Researcher: The target is bL21c, a chloroplast protein of the large ribosomal subunit, from Ochrophyta.

Its sequence: MDYAIIEASGRQYWIEPKNFININRIPIKTGSTLEIRRILFVKKEESIFIGQPYLNQFKIKATVGKHFLGPKLVVFKMKPKKKYKRKSGHRQQLSRLVINTIES

The starting design, a 90-residue minibinder: GLEEKFEKIREYFKKENPTAEDAYEIIELLLQIRKEARARGISDEEIMREMQKLLSELRSNMDSYSPQQRRVVRVVEAVIDFMAAGKINQ

The predicted pose of the binder on its target:
Amino acid sequence: MDYAIIEASGRQYWIEPKNFININRIPIKTGSTLEIRRILFVKKEESIFIGQPYLNQFKIKATVGKHFLGPKLVVFKMKPKKKYKRKSGHRQQLSRLVINTIES
Amino acid sequence: GLEEKFEKIREYFKKENPTAEDAYEIIELLLQIRKEARARGISDEEIMREMQKLLSELRSNMDSYSPQQRRVVRVVEAVIDFMAAGKINQ
Repeated sequence: MDYAIIEASGRQYWIEPKNFININRIPIKTGSTLEIRRILFVKKEESIFIGQPYLNQFKIKATVGKHFLGPKLVVFKMKPKKKYKRKSGHRQQLSRLVINTIES
Repeated sequence: GLEEKFEKIREYFKKENPTAEDAYEIIELLLQIRKEARARGISDEEIMREMQKLLSELRSNMDSYSPQQRRVVRVVEAVIDFMAAGKINQ
């Protein structure tokens, strides 16, 4: 099974062909294709490749699927008899990337 | 030291849903273990034996692991096998 670990926006993502990941929103139209260059690790067929830090011989093609809001991350912990209420409501703006291919 | 890095790898498998970031951290720990062992004059045979013990332990738990944990075990296996064959680029 082929897979890779990439870096996008300071985070690492596990990717596989014909699957998707949800990353921090990018300013790119739905349906556009893009190329992921920050590739940390690739397993392809019977071989593995470890970047130092990146693997320049690989190209990962992806298509922007949609832009959406992630789940609400607010955790309200209401302690009895306390007026303290911590509101940390936030919904992460996300973009779905559909992984097309891992090419060498 | 070395034993602390091995234990840190084991600690990642206490997470039911390890992330890609966790997997990359584990890869880096494996590379650091080999580098540190060489710096201390520990033979490649000795350190690879310890890595194989770790892998055997992880494989023995495979049936109880989540899908994400199993993916991380496969990453560890791939890295260790390539180190043993001398096929990992430095």

Where does the binder sit?

Modeller: Every structure and binding effect here is computed, not measured. The site is mostly strands, with target Tyr3, Trp14, Leu40, Phe41, Ile48 and Ile50 offering a largely hydrophobic surface. The binder covers it with helices 2 and 4 and its terminal loop.

Researcher: The first round is p.Arg74Val, in helix 4, where the arginine grazes target Met1 and Tyr3. Does it improve binding, or is it a liability?

Modeller: It's a predicted liability, leaving no reliable placement for the binder. Such marginal contacts don't explain the loss, though valine generally suits helices less well.

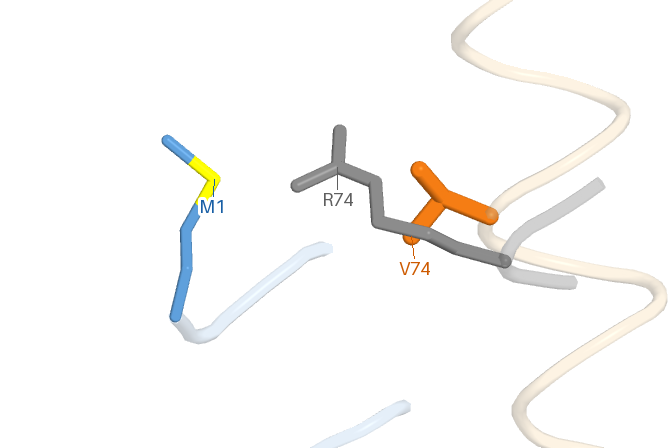
Binder p.Arg74Val beside target Met1, with the old side chain gray, the new one orange and the target blue. Each close-up shows one of several predicted models, with close polar atoms joined by dashes; the text counts only contacts that most of the models share.

Researcher: Binder Val72, also in helix 4, just brushes target Trp14. Is the p.Val72Phe variant going to bind worse?

Modeller: Yes, worse in the prediction, and its docking is uncertain. There may be no room for a ring here.

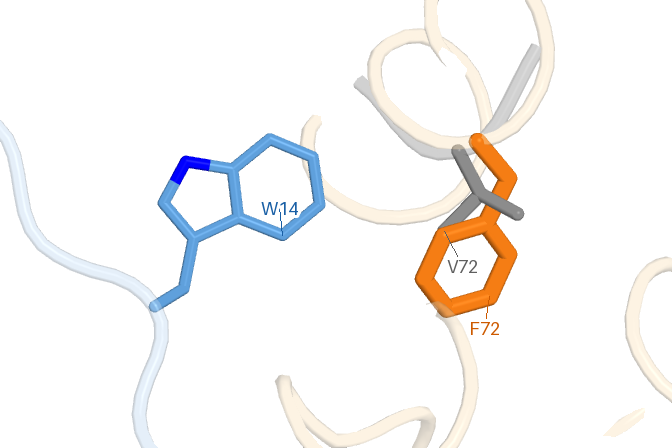
Binder p.Val72Phe, laid onto the earlier design's pose, near target Trp14.

Researcher: In helix 2, Ala20 rests against target Gln12, Tyr13 and Trp14. Would you expect p.Ala20Ser to destabilise the complex?

Modeller: Yes, it's likely destabilised, and no convincing arrangement emerges. Burying a hydroxyl in this snug spot may be costly.

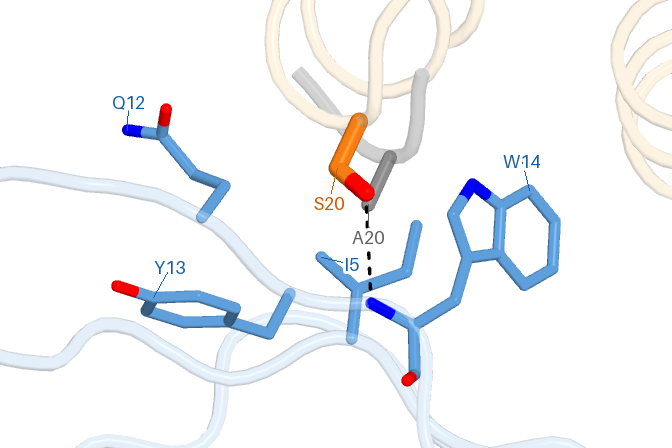
Binder p.Ala20Ser with target Ile5, Gln12, Tyr13 and Trp14.

Researcher: Arg71, in helix 4, lies against target Trp14 and forms a salt bridge with Glu16. Does p.Arg71Lys weaken or strengthen the grip?

Modeller: Neither; the predicted grip is essentially unchanged. Lysine keeps both interactions, presumably because it too is long and positive. The working design, our best so far, keeps arginine.

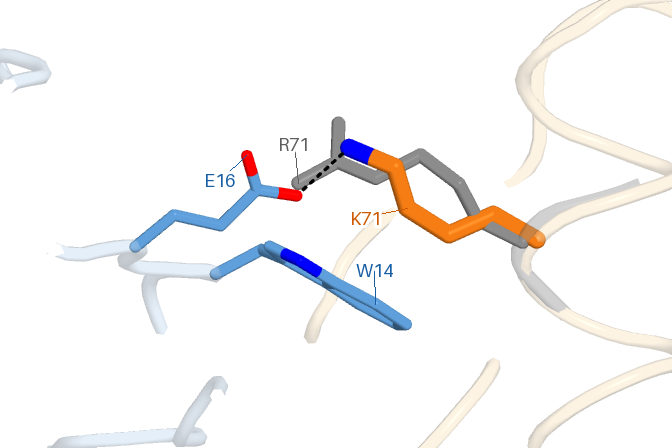
Binder p.Arg71Lys with target Trp14 and Glu16.

Researcher: In helix 2, Ala23 touches target Trp14, and Leu31 touches target Ile50. What's the verdict on p.Ala23Phe with p.Leu31Met?

Modeller: Unfavourable, with weaker predicted binding and no dependable structure. Phenylalanine may crowd Trp14, but either mutation could be responsible.

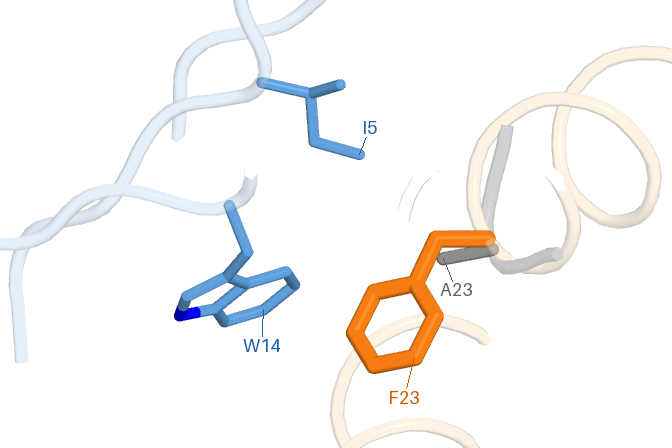
Binder p.Ala23Phe with target Ile5 and Trp14.

Researcher: Ile27, in helix 2, nestles against target Phe41 and Ile50. Is p.Ile27Trp an improvement or a liability?

Modeller: A liability, as modelled, with the binder's position left unclear. Tryptophan probably overfills the space that isoleucine occupies.

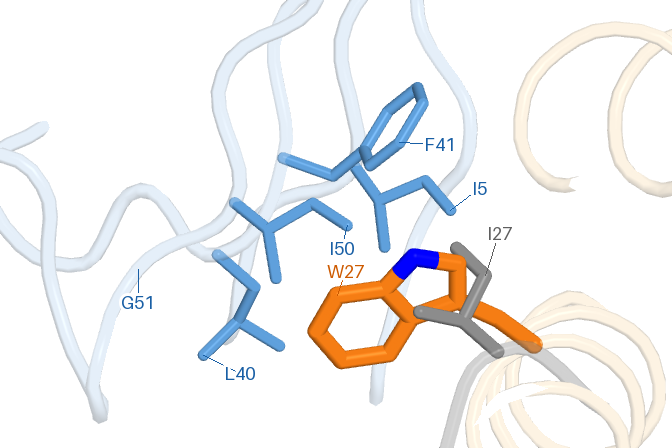
Binder p.Ile27Trp with target residues including Phe41 and Ile50.

Researcher: Back to binder Ala20, against target Gln12 through Trp14. Will p.Ala20Thr bind worse?

Modeller: Yes, it's predicted to, and no trustworthy complex results. Threonine adds a hydroxyl, as serine does, plus a branch, suggesting that this spot dislikes polarity or bulk.

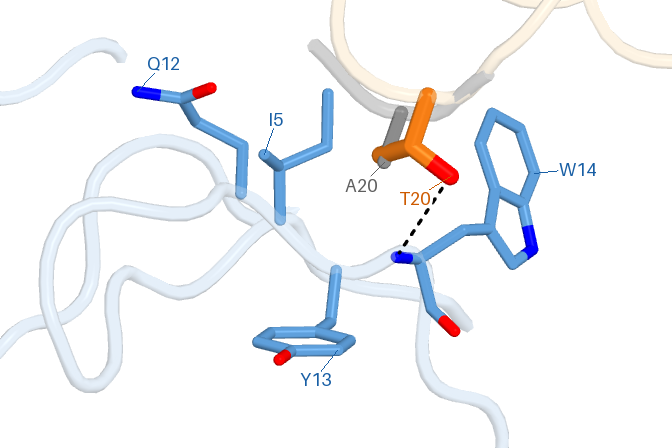
Binder p.Ala20Thr with target Ile5, Gln12, Tyr13 and Trp14.

Researcher: Binder Ala23 meets target Trp14, while Val79 in helix 4 meets target Phe41. Would you expect p.Ala23Trp with p.Val79Trp to destabilise the complex?

Modeller: Yes, that's the expectation, and the binding mode is unresolved. Large rings could hold the helices off the strands, though their effects can't be separated.

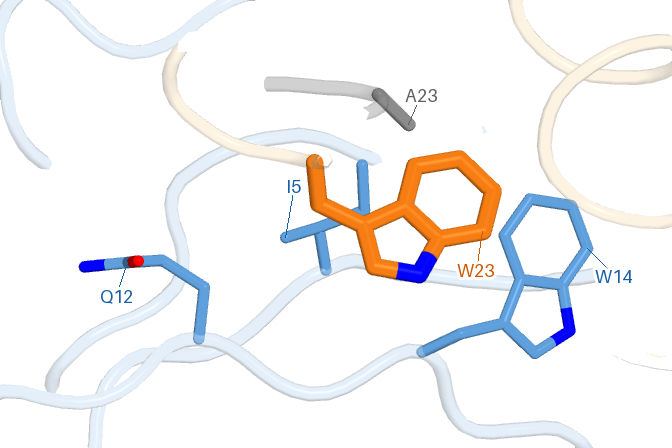
Binder p.Ala23Trp with target Ile5, Gln12 and Trp14.

Researcher: Ala78, in helix 4, scarcely reaches target Tyr3 and Ile48. What's the verdict on p.Ala78His?

Modeller: Favourable: predicted binding improves greatly, and the working design adopts it. Histidine hydrogen-bonds to target Tyr3 and leans on both Tyr3 and Lys43, apparently filling space that alanine leaves empty. Binder Asn89 also gains a backbone-to-backbone hydrogen bond with target Ile50.

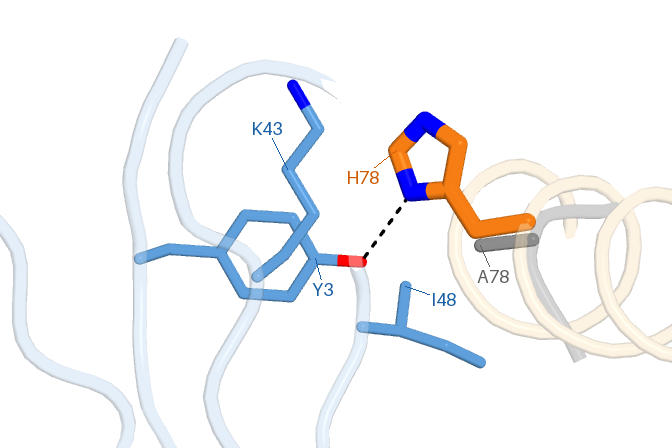
Binder p.Ala78His with target Tyr3, Lys43 and Ile48.

Researcher: A helical turn along, Phe82 covers target Ser47 and Ile48. Does p.Phe82Asn weaken or strengthen the grip?

Modeller: It greatly strengthens the modelled grip and is carried forward. Asparagine still touches target Ile48 and hydrogen-bonds to the backbone of Glu46 and Ile48, so an amide probably suits this exposed backbone better than a ring does. Binder Gln90 gains a bond to target Ile50's backbone. Meanwhile, binder Asn89 loses its contacts with target Phe49 and Ile50, and binder Tyr24 loses a bond to target Gly51.

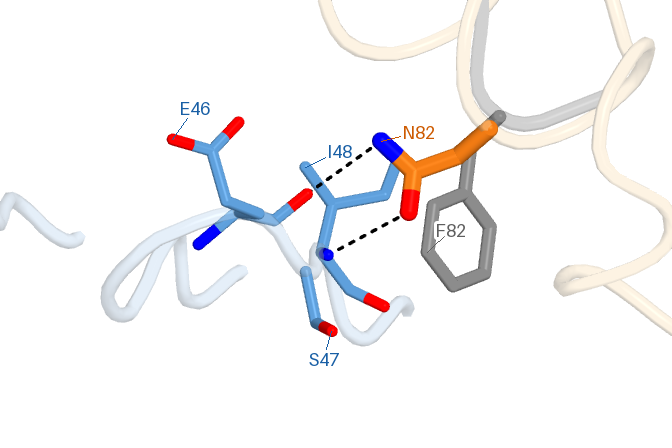
Binder p.Phe82Asn with target Glu46, Ser47 and Ile48.

Researcher: Glu21, in helix 2, lies against target Gln12. Does p.Glu21Asp improve binding, or is it a liability?

Modeller: It's a computed liability. Aspartate still touches Gln12, so the contacts don't explain it; shorter reach or a lower helix preference might.

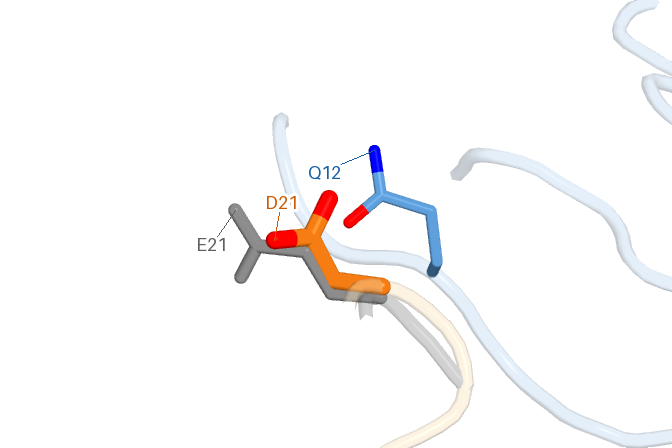
Binder p.Glu21Asp with target Gln12.

Researcher: Binder Ala20 contacts target Gln12 through Trp14, and binder Arg71 contacts Trp14 and Glu16. Is p.Ala20Pro with p.Arg71Lys going to bind worse?

Modeller: Yes, worse by prediction. Proline keeps alanine's contacts, but lysine now holds Trp14 without the salt bridge. Binder Ile88 and Gln90 let go of target Ile50, although Tyr24 regains its bond. Proline is the likelier culprit, since lysine alone is neutral, albeit in the starting design.

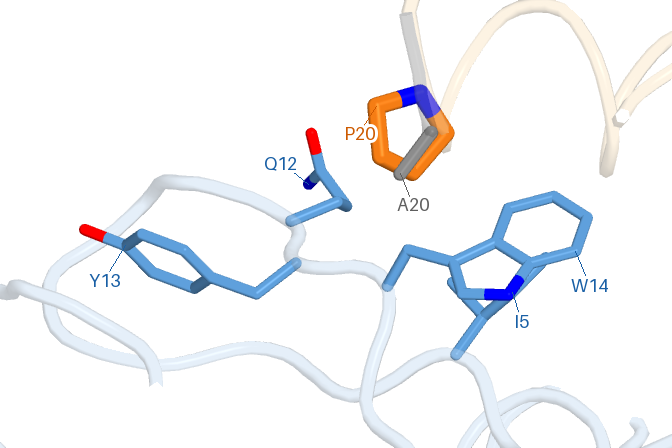
Binder p.Ala20Pro with target Ile5, Gln12, Tyr13 and Trp14.

Researcher: Take binder Glu21 again, beside target Gln12. Would you expect p.Glu21Gln to destabilise the complex?

Modeller: No, predicted stability stays about the same, and glutamate remains. Glutamine preserves the contact. Taken with aspartate, this suggests that length matters more than charge.

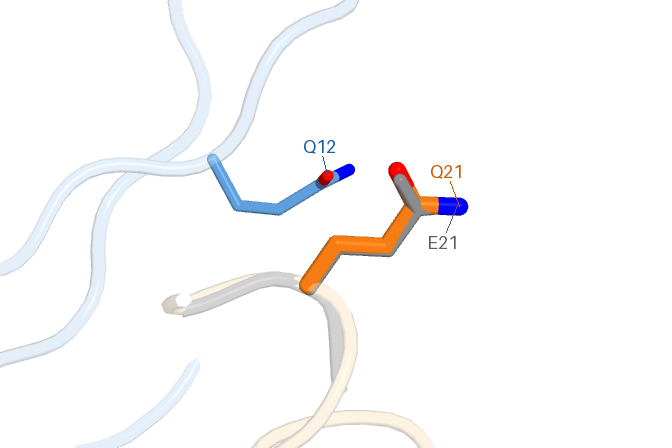
Binder p.Glu21Gln with target Gln12.

Researcher: Glu28, in helix 2, has no lasting target contact, while Val75, in helix 4, touches target Tyr3 and Trp14. Does p.Glu28Gln with p.Val75Ala weaken or strengthen the grip?

Modeller: It strengthens the predicted grip, and both mutations join the working design. Gln28 hydrogen-bonds to target Gln52 and the Gly51 backbone, while Ala75 keeps both aromatic neighbours. Binder Tyr24 also bonds to Gly51, and His78 reaches target Ile48, while binder Val79 and Gln90 lose touch with Ile48 and Gln52 respectively. New bonds, a closer fit or both could explain the gain.

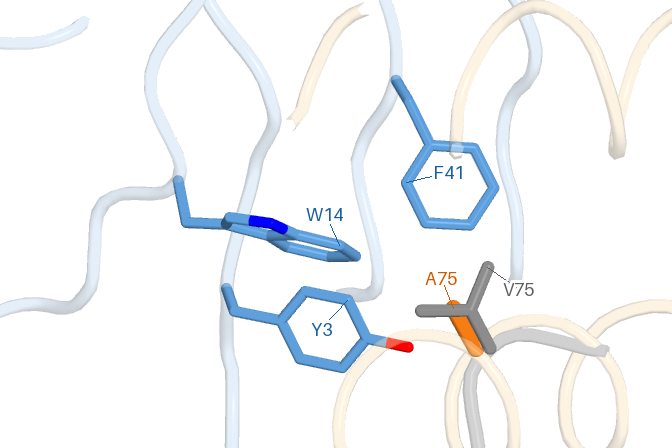
Binder p.Val75Ala with target Tyr3, Trp14 and Phe41.

Researcher: Tyr24, in helix 2, rests on target Leu40 and bonds to the Gly51 backbone. What's the verdict on p.Tyr24Phe?

Modeller: Neutral. Predicted binding is about the same, so tyrosine stays. Phenylalanine loses the bond but keeps Leu40, implying that the ring matters more than the hydroxyl.

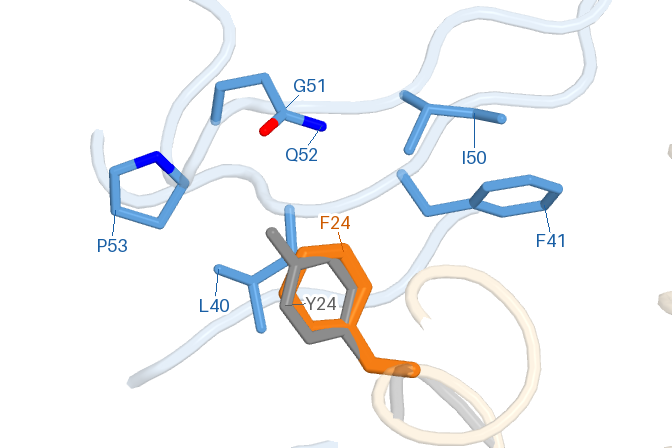
Binder p.Tyr24Phe with target residues including Leu40 and Gly51.

Researcher: Binder Ala20 sits against target Gln12 through Trp14, and binder Ala75 against Tyr3 and Trp14. Is p.Ala20Ser with p.Ala75Gly an improvement or a liability?

Modeller: A large liability in the prediction. Serine trades its packing for a bond to target Gln12's backbone, and glycine hardly reaches the rings. Binder Gln28 loses its bonds and Arg71 its salt bridge, although binder Glu21 pairs with target Arg11 and Gln90 regains target Gln52. Lost methyl packing and a more flexible helix may both contribute.

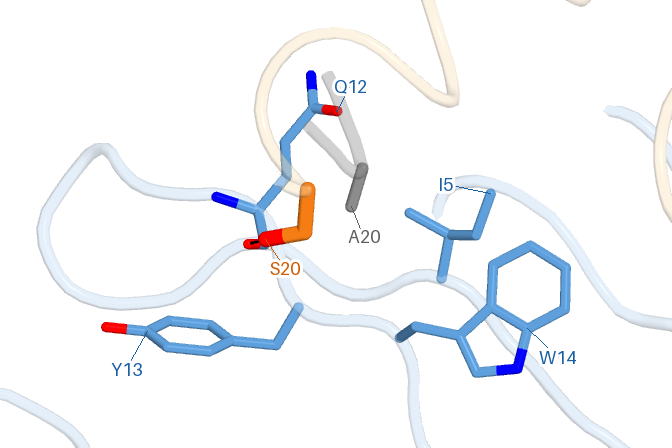
Binder p.Ala20Ser with target Ile5, Gln12, Tyr13 and Trp14.

Researcher: Binder Ile27 touches target Phe41 and Ile50. Binder His78 bonds to target Tyr3 and contacts it, Lys43 and Ile48. Will p.Ile27Ala with p.His78Ile bind worse?

Modeller: Yes, far worse as modelled. Ala27 keeps both partners, but Ile78 loses Tyr3. Binder Ala75 also parts from both target rings, and Asn82 loses its bond to target Glu46. Helix 4 may be losing an anchor, though the smaller residue at 27 could share the blame.

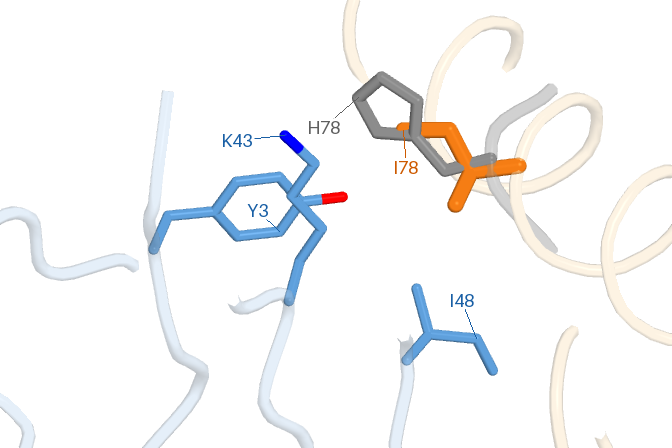
Binder p.His78Ile with target Tyr3, Lys43 and Ile48.

Researcher: Which design comes out best overall?

Modeller: The one carrying p.Glu28Gln, p.Val75Ala, p.Ala78His and p.Phe82Asn. It is predicted to bind far better than the start, with a confidently modelled interface.

Its sequence: GLEEKFEKIREYFKKENPTAEDAYEIIQLLLQIRKEARARGISDEEIMREMQKLLSELRSNMDSYSPQQRRVVRAVEHVIDNMAAGKINQ

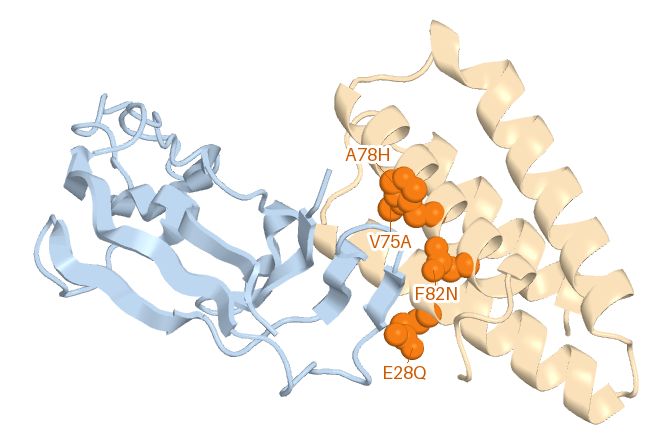
The final complex, target pale blue and binder pale orange, with side chains that differ from the start as orange spheres.

Researcher: So what does this target want from a binder?

Modeller: The predictions favour a close-fitting hydrophobic centre. That means alanines at binder positions 20, 23 and 75 around target Trp14, a ring at 24 against target Leu40, and aliphatic side chains at 27, 31, 79 and 88 over target Phe41, Ile48 and Ile50.

Around that centre, they favour polar partners, most clearly histidine at 78 for target Tyr3 and asparagine at 82 for the backbone near target Glu46. Glutamine at 28 serves target Gly51 and Gln52, though its benefit is seen only alongside Ala75. A long positive residue at 71 complements target Glu16, and either glutamate or glutamine suits 21.

They disfavour hydroxyls at 20, aspartate at 21, large rings at 27 or 72, and valine at 74. Paired mutations also warn, less specifically, against proline at 20, rings at 23 or 79, glycine at 75, and shrinking 27 while replacing His78.